# A nanobody interface with a TetR-family transcriptional regulator

The target is a bacterial transcriptional regulator of the TetR family.

Target sequence: MERKRRSATGEQSRRAILDAALDCFSRLGWAATTIEDIRKVSGASVGSVYHHFGAKEGIAVALYIDCLRLHQESLRGRLERKHDAEAFVRTIVTHHIAWSREHPEAARYLLRMRREEAVAAAEQEIQSATGDFIREGFSRMKAHAQAGELLPLPPAVYMPLMLGPAQELLRAWANGQVELKAGIEKVLADAAWRCLRPETAPSRKVP

Starting nanobody, numbered sequentially along its chain: DVQLVESGGGLVQPGGSLRLSCAASESISRLQALAWYRQGPGEQRELVAVIFRTGNTNYADSVKGRFTISRDNAKNMVYLLMSNLRPEDTAVYYCNRGGEPPWGQGTQVTVSS

Backbone model:
Amino acid sequence: MERKRRSATGEQSRRAILDAALDCFSRLGWAATTIEDIRKVSGASVGSVYHHFGAKEGIAVALYIDCLRLHQESLRGRLERKHDAEAFVRTIVTHHIAWSREHPEAARYLLRMRREEAVAAAEQEIQSATGDFIREGFSRMKAHAQAGELLPLPPAVYMPLMLGPAQELLRAWANGQVELKAGIEKVLADAAWRCLRPETAPSRKVP
Amino acid sequence: DVQLVESGGGLVQPGGSLRLSCAASESISRLQALAWYRQGPGEQRELVAVIFRTGNTNYADSVKGRFTISRDNAKNMVYLLMSNLRPEDTAVYYCNRGGEPPWGQGTQVTVSS
């Protein structure tokens, strides 16, 4: 408890650097942003930046984890009472769109940085910090499939079918190519459920 | 582009207080960072205070404990409450998003004994 209080100033400085980095990366882009740009917005010293993060890449990874945790915590709250497979699938899809509208800078950051070398090089650190939520989601998906509440598919296929279309739309949106028009989340959720719901199949002898 | 217009400056005695206001032309609710900068005579512009969308704040060491930044998203306003003013706080104060152009006209604060 006492150590937690003595590090409160350090945590405030760390927080300010991350918040400033999100602003800078959003306005200037990852490649063009410098430590000085972040310092000018955060009020942090150069020494504090190096102490908390080492380098620009360290800031990028910490911010990626921060944005991902923000997204996961928001989604967890929405999924808390979604026990049925349809509600589970639809909520995951609609949340990704809704969260991106509510947190556009964080959402764009996650989408743009996912393929960057700095983030790819830190895969184990990111998994250590955020992987429990992802594993929990896979476990719930598996349970629904085993209960016959989803179309039986290879496990690796569920997430791409459910979220692939939404993620591609969001990538285009993050690049300024499309707008997130009202109602698009329902279109995507309807499509995801159609792909994953159990078949009430007619004959399999169709050509 | 969001236009930011500063007001509330003036002449004040040491130990006095002022509240600076920054009116935004558009909604500020989605802007990640809003800040006050100042430029004294012959000096470079420096960060005074920043407030983030999360509500987190940070301050220059020279003003900590004396100045308070706040934002009112409903009114599209950013404020700087300055207390216990000193002659070295004399400067033109600017409201800005990222410490980069364009800058407004600013508002002059003069602390004179």
């Amino acid at each position: 408890m006492e150590r937690k209080r003595r590090s409160a100033t350090g945590e405030q400085s760390r927080r300010a650097i991350l918040d400033a980095a999100l602003d800078c990366f959003s306005r200037l882009g990852w490649a063009a942003t410098t430590i000085e740009d972040i310092r000018k917005v955060s009020g942090a010293s150069v020494g504090s930046v190096y102490h908390h993060f080492g380098a620009k890449e360290g800031i990028a990874v910490a911010l990626y984890i921060d944005c991902l945790r923000l997204h996961q915590e928001s989604l967890r709250g929405r999924l808390e009472r979604k026990h049925d497979a349809e509600a589970f699938v639809r909520t995951i899809v609609t949340h990704h769109i809704a969260w991106s509208r509510e947190h556009p800078e964080a959402a764009r950051y996650l989408l743009r940085m996912r393929r960057e070398e700095a983030v790819a090089a830190a895969e184990q650190e990111i998994q250590s910090a955020t992987g429990d939520f992802i594993r929990e989601g896979f476990s719930r998906m598996k349970a629904h499939a085993q209960a016959g509440e989803l179309l039986p598919l290879p496990p690796a296929v569920y997430m791409p079918l459910m979220l692939g279309p939404a993620q591609e739309l969001l990538r285009a949106w993050a690049n300024g190519q499309v707008e997130l028009k009202a109602g698009i989340e329902k279109v995507l959720a309807d499509a995801a459920w159609r792909c994953l719901r159990p078949e009430t199949a007619p004959s399999r002898k169709v050509p | 582009d969001v236009q930011l217009v500063e007001s509330g400056g003036g002449l004040v005695q040491p130990g006095g207080s002022l509240r600076l206001s920054c009116a935004a032309s558009e909604s500020i609710s989605r802007l990640q960072a809003l800040a006050w900068y100042r430029q004294g005579p012959g000096e470079q512009r420096e960060l005074v205070a920043v407030i983030f969308r999360t509500g987190n704040t940070n301050y220059a060491d020279s003003v900590k404990g004396r100045f308070t930044i706040s934002r009112d998203n409903a009114k599209n306003m950013v404020y700087l409450l300055m207390s216990n003013l000193r002659p070295e706080d004399t400067a033109v104060y600017y409201c800005n998003r990222g410490g980069e152009p364009p800058w407004g006209q600013g508002t002059q604060v003069t602390v004179s004994s």

Every structure and binding effect described here is a computational prediction, and none has been measured.

## CDR2 and CDR1 beside target Asp19 and Glu105

The first trial makes Thr54Asn in CDR2, which is predicted to stabilize the complex greatly. Both side chains hydrogen-bond to target Asp19, so the gain may come from geometry, with the longer amide meeting the carboxylate more comfortably than the hydroxyl does. This design becomes the reference, the best so far, on which further mutations are made.

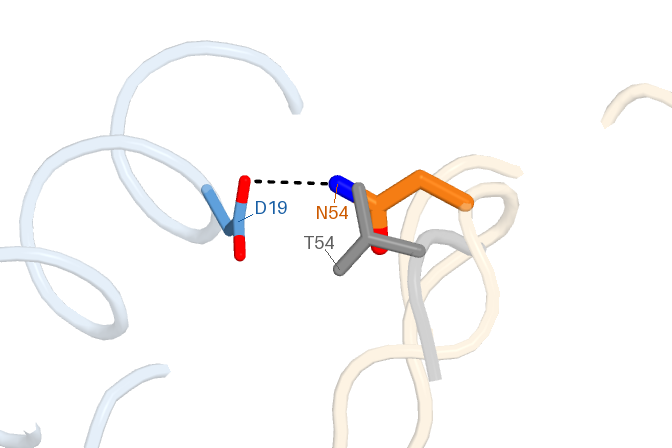
Thr54Asn beside target Asp19, with the old side chain in gray, the new one in orange and target residues in blue. Here and below, any dashes link polar atoms that lie close in one sampled model; the description keeps to bonds found in a majority of the models.

Next door, Arg53His is predicted to destabilize the complex severely. In the reference, Arg53 forms a salt bridge with target Glu105 and a hydrogen bond to the backbone of target Glu102. Histidine is shorter, more rigid and mostly uncharged, but the variant has no reliable binding pose, so the cause remains uncertain.

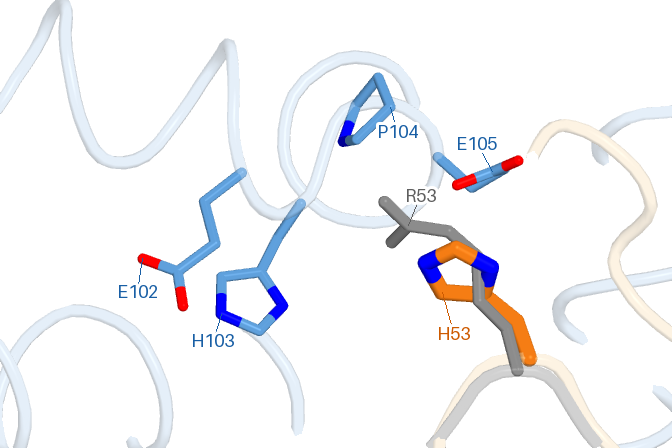
Arg53His laid onto the reference pose, near target residues Glu102 to Glu105.

In CDR1, Gln32Phe brings a large predicted destabilization. Gln32 hydrogen-bonds to the backbone of target Asp19 and rests against target Leu22 and Asp23. The ring gives up that bond but lies against all of these residues and target Glu105, while binder Phe52 and Arg53 gain contact with target Val41 and Pro104, respectively. In this setting, the added packing apparently fails to repay the lost bond.

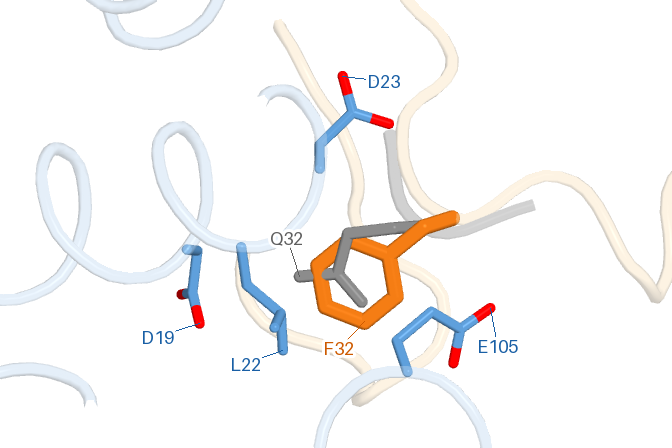
Gln32Phe among target Asp19, Leu22, Asp23 and Glu105.

## Combinations across the binding loops

Together, Arg30Asn, Gln32Val and Ala33Asn in CDR1 and Glu100Tyr in CDR3 are predicted to destabilize the complex strongly. They alter the binder residues that lie against target Leu22 and Asp23, and remove the charge with which Glu100 forms a salt bridge to target Lys40. No dependable pose emerges, and the loss cannot be assigned to any one mutation.

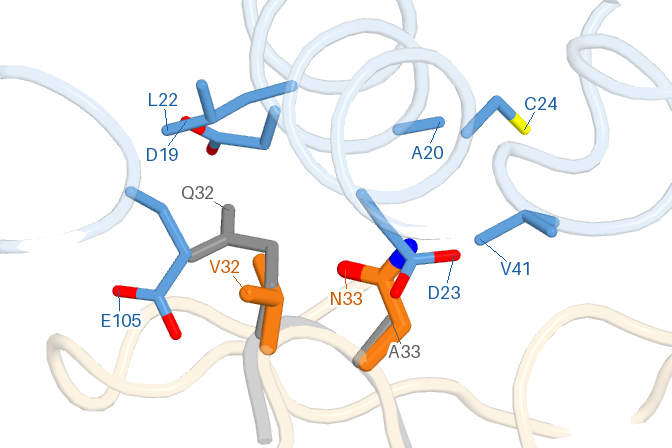
Gln32Val and Ala33Asn laid onto the reference pose, near target Asp19, Leu22, Asp23 and Glu105.

A large destabilization is also predicted when Ala33Gly joins the CDR3 mutations Arg97Gly, Gly99Arg and Glu100Ile. In the reference, Ala33 sits against target Asp23, and Arg97 against target Arg27 despite their shared charge. The mutations strip away both side chains and again remove the partner of target Lys40. Their separate effects are unknown, and the variant cannot be placed with confidence.

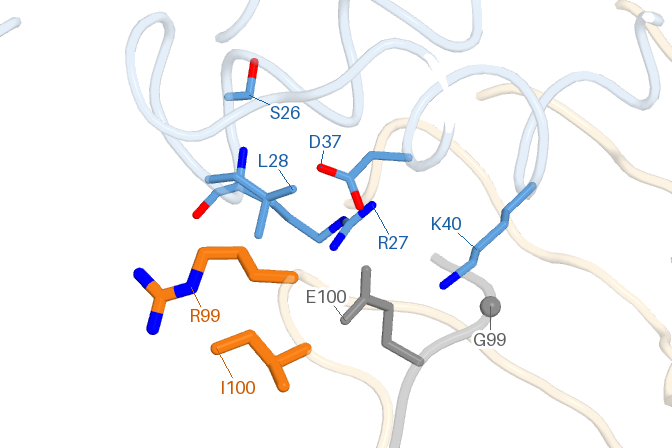
Glu100Ile and Gly99Arg laid onto the reference pose, near target Arg27, Asp37 and Lys40.

The next trial combines Arg30Gly and Gln32Phe in CDR1 with Asn56His and Thr57Ile in CDR2, and is predicted to stabilize the complex. His56 keeps the hydrogen bond that Asn56 makes to target Asp19 and adds packing against that residue and target Arg15. Ile57 only grazes target Gln12, losing the backbone hydrogen bond of Thr57, and binder position 30 remains at the fringe of target Glu105. Binder Arg53 trades its bond to target Glu102 for contact with target Pro104.

Phe32 makes the same contacts as when it is introduced alone, so the other mutations evidently offset its cost or change its value. All four pass into the new reference.

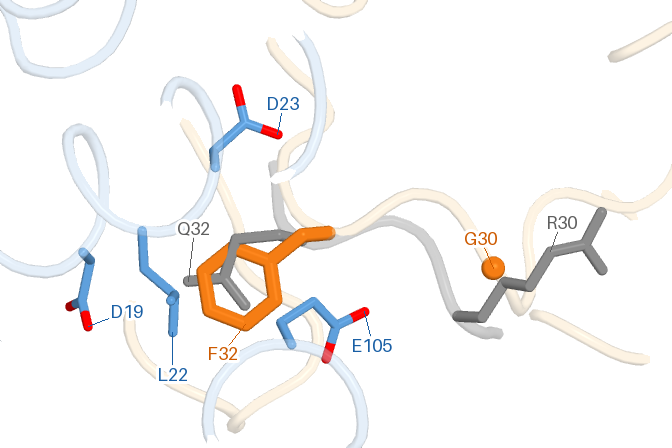
Gln32Phe and Arg30Gly near target Asp19, Leu22, Asp23 and Glu105.

## Positions facing target Ala20, Lys40 and Val41

Gly99Ala adds just a methyl group to CDR3, yet the model predicts that it destabilizes the complex sharply. Gly99 only brushes target Lys40, and the variant has no trustworthy pose. The contacts offer little explanation, although the loop may need a backbone conformation that glycine adopts most easily.

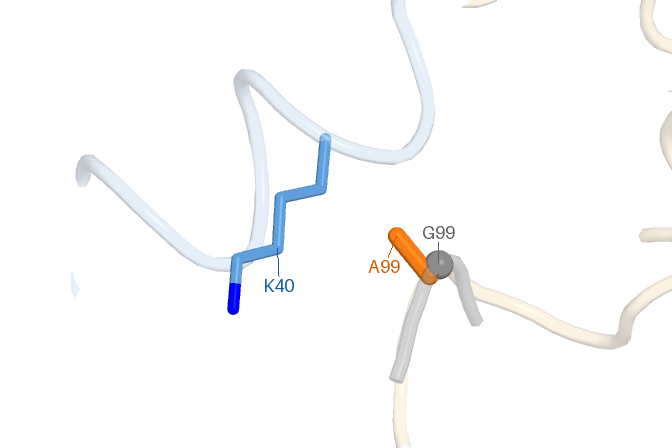
Gly99Ala laid onto the reference pose, beside target Lys40.

With Phe52Arg in CDR2, the complex is predicted to be far less stable. Phe52 covers target Asp19, Ala20 and Val41, a largely nonpolar patch. Arginine could in principle pair with the aspartate, but a flexible, charged chain is probably a poor cover for alanine and valine, and no convincing pose is found.

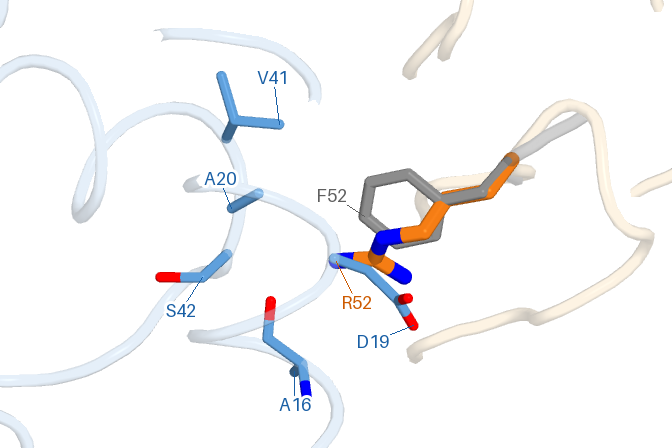
Phe52Arg laid onto the reference pose, near target Ala16, Asp19, Ala20, Val41 and Ser42.

Gly30Phe, Phe32Leu, Phe52Leu and Arg97Tyr, made together, are predicted to cause a major destabilization. The set shrinks the rings that lie on target Leu22 and Ala20, adds bulk near target Glu105 and replaces the arginine beside target Arg27. Any relief of charge repulsion there is insufficient, and without a reliable pose the contributions cannot be separated.

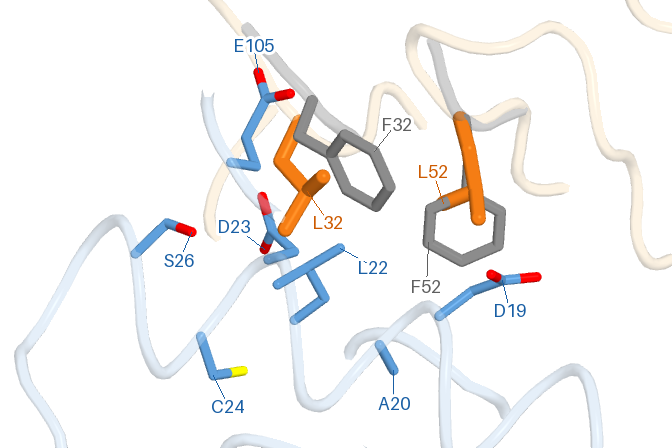
Phe52Leu and Phe32Leu laid onto the reference pose, near target Asp19, Ala20, Leu22, Asp23 and Glu105.

## CDR2 and CDR1 along the helix from target Gln12 to Asp23

Ile57Thr restores the starting residue in CDR2 and is predicted to destabilize the complex greatly. This isolates one member of the accepted combination and shows that the model depends on isoleucine in this background. Its faint contact with target Gln12 does not explain why, and the variant has no secure pose to inspect. Ile57 may act by shaping its own loop.

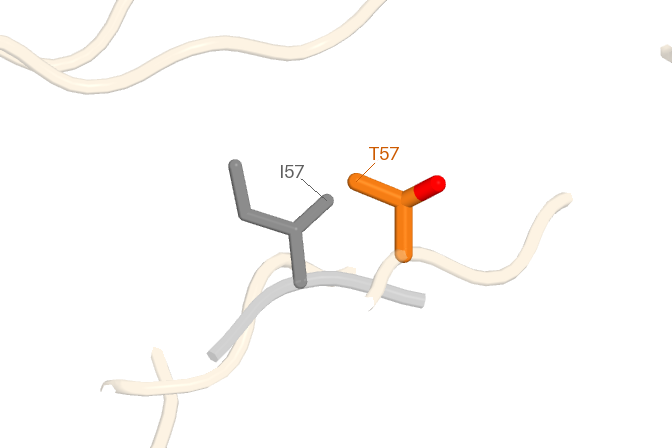
Ile57Thr, with no target residue close enough to be drawn.

For Asn54Ser, the prediction is a steep destabilization. Asn54 hydrogen-bonds to target Asp19, whereas the serine variant cannot be docked with confidence. Serine and the original threonine both offer a hydroxyl on a short side chain and both fare worse than asparagine, which suggests that the reach or orientation of the amide matters.

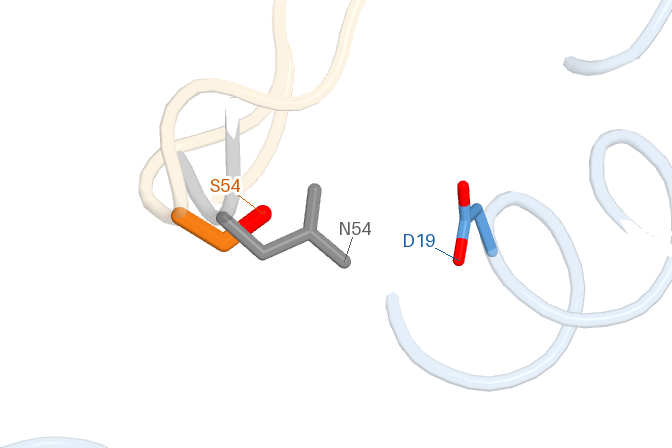
Asn54Ser beside target Asp19.

On its own, Phe32Leu is predicted to destabilize the complex substantially. Leucine still meets target Leu22, Asp23 and Glu105 but no longer reaches target Asp19. The backbone hydrogen bond from binder Ala33 to target Asp23 also disappears, as does the contact of binder Arg53 with target Pro104. In this background the flat ring may help to seat CDR1, even though it is unfavorable when it alone replaces glutamine.

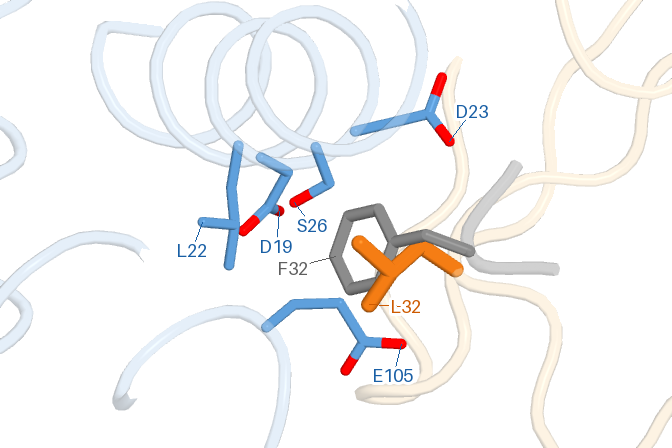
Phe32Leu near target Asp19, Leu22, Asp23, Ser26 and Glu105.

## CDR3 near target Arg27 and CDR2 near target Glu102 to Glu105

Gly98Arg in CDR3 carries a heavy predicted destabilization. Gly98 lightly touches target Arg27, Lys40 and Val41, so a long cationic side chain would enter a confined, already positive site. Crowding and repulsion are both plausible, though there is no reliable pose to confirm either.

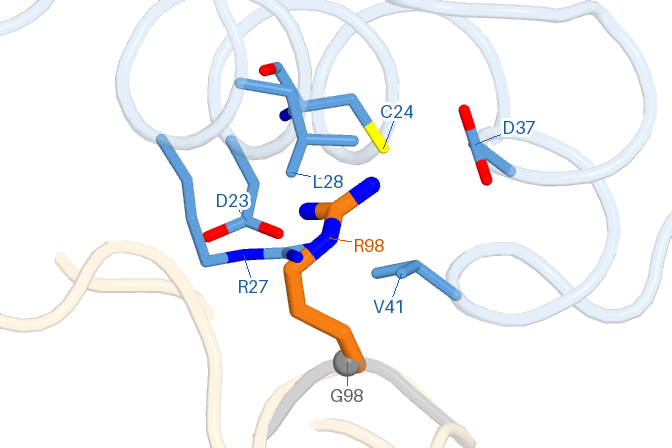
Gly98Arg laid onto the reference pose, near target Asp23, Arg27, Asp37 and Val41.

In CDR2, Asn54His is predicted to leave the complex much less stable. The hydrogen bond to target Asp19 is lost, and histidine finds no lasting partner. Binder Ala33 also loses its backbone bond to target Asp23, and binder Arg97 its packing against target Arg27. The ring may be too bulky to take the place of the amide, unsettling the wider interface.

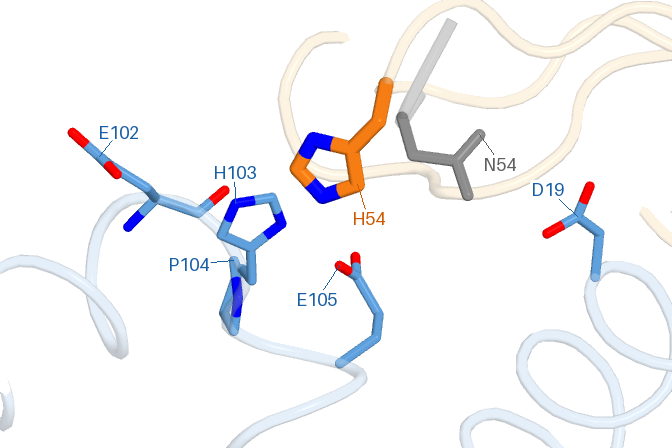
Asn54His near target Asp19 and Glu102 to Glu105.

Gly98Leu, too, is predicted to destabilize the complex strongly. It puts an uncharged side chain where glycine skirts target Arg27, Lys40 and Val41, and again no credible pose results. Since leucine and arginine both fare badly, lack of room or a need for glycine's flexibility is a likelier explanation than charge alone.

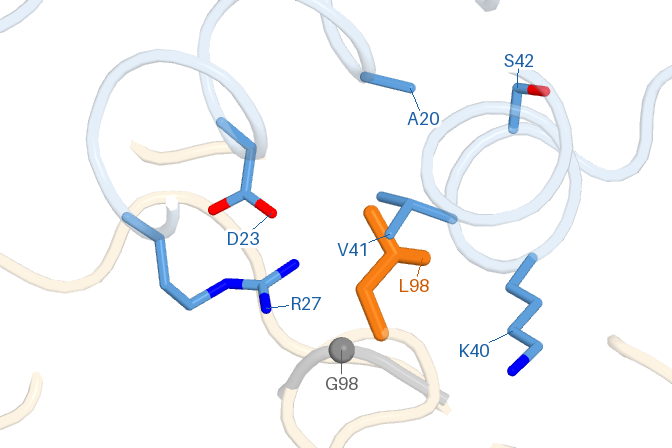
Gly98Leu laid onto the reference pose, near target Asp23, Arg27, Lys40 and Val41.

The predicted effect of Gly99Asp is a large destabilization. Aspartate might seem a natural partner for target Lys40, which Gly99 just reaches, but the variant yields no well-defined pose. As with alanine, the simplest inference is that this part of CDR3 accommodates a side chain poorly.

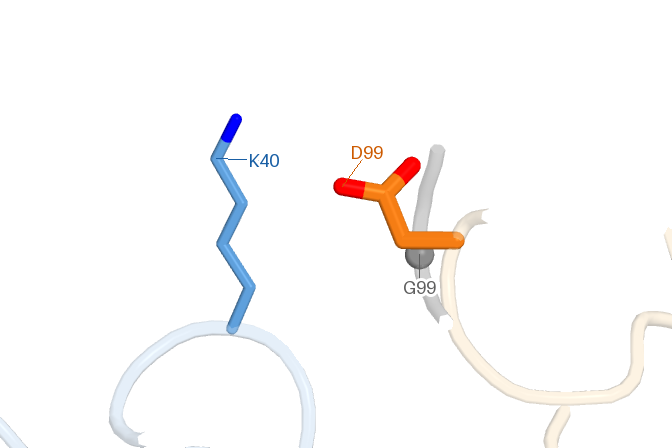
Gly99Asp beside target Lys40.

Arg53Gly in CDR2 is predicted to stabilize the complex. It removes the salt bridge to target Glu105 and the packing against target Pro104, and glycine makes no persistent contact of its own, so the contacts do not explain the gain. Glycine may free the loop to position Phe52 and Asn54. The earlier histidine result, obtained in a different background, may therefore reflect an ill-fitting ring more than a lost charge. The mutation is retained.

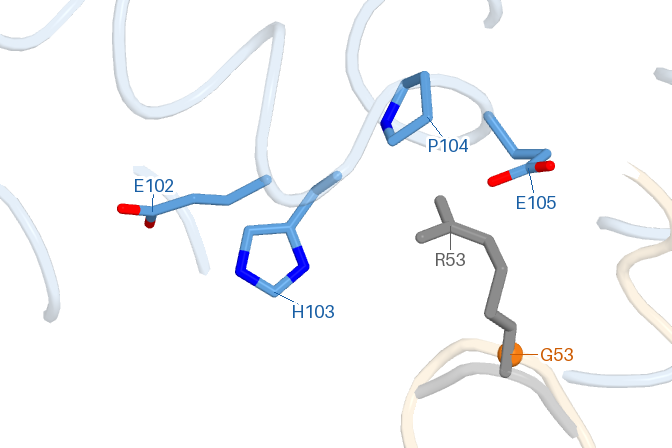
Arg53Gly near target residues Glu102 to Glu105.

## The interface as a whole

The best design overall carries Arg30Gly, Gln32Phe, Arg53Gly, Thr54Asn, Asn56His and Thr57Ile. Its interface is modelled with confidence, and its complex is predicted to be far more stable than that of the starting nanobody.

Final sequence: DVQLVESGGGLVQPGGSLRLSCAASESISGLFALAWYRQGPGEQRELVAVIFGNGHINYADSVKGRFTISRDNAKNMVYLLMSNLRPEDTAVYYCNRGGEPPWGQGTQVTVSS

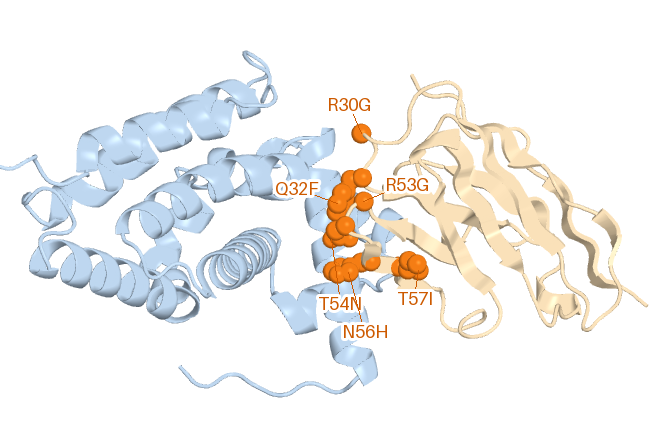
The whole final complex, with the target in pale blue, the binder in pale orange and the side chains that differ from the start as orange spheres.

The predictions favor a binder that surrounds target Asp19 with hydrogen-bonding groups and covers the neighboring nonpolar surface with aromatic rings. Asparagine at binder position 54 and histidine at 56 supply the bonds, although histidine is tested only in combination. Phe52 covers target Ala20 and Val41, and Phe32 lies on target Leu22, Asp23 and Glu105, being favored only alongside its companion mutations. Isoleucine at binder position 57 and glycine at 53 are preferred despite little or no direct contact.

Binder Ala33 holds target Asp23 through packing and a backbone hydrogen bond, while Tyr37 and Asn58 bond to the backbones of target Lys40 and Ser42, and Leu47 rests on that serine. None of these is mutated singly. The same is true of binder Arg97 and Glu100, which remain near the like charges of target Arg27 and Asp37.

The predictions disfavor side chains in place of binder Gly98 or Gly99, arginine at 52, histidine at 53, leucine at 32, threonine at 57, and a short hydroxyl or a ring at 54. On this surface they favor close fit and well-placed hydrogen bonds over the addition of a charge merely because an opposite one lies nearby.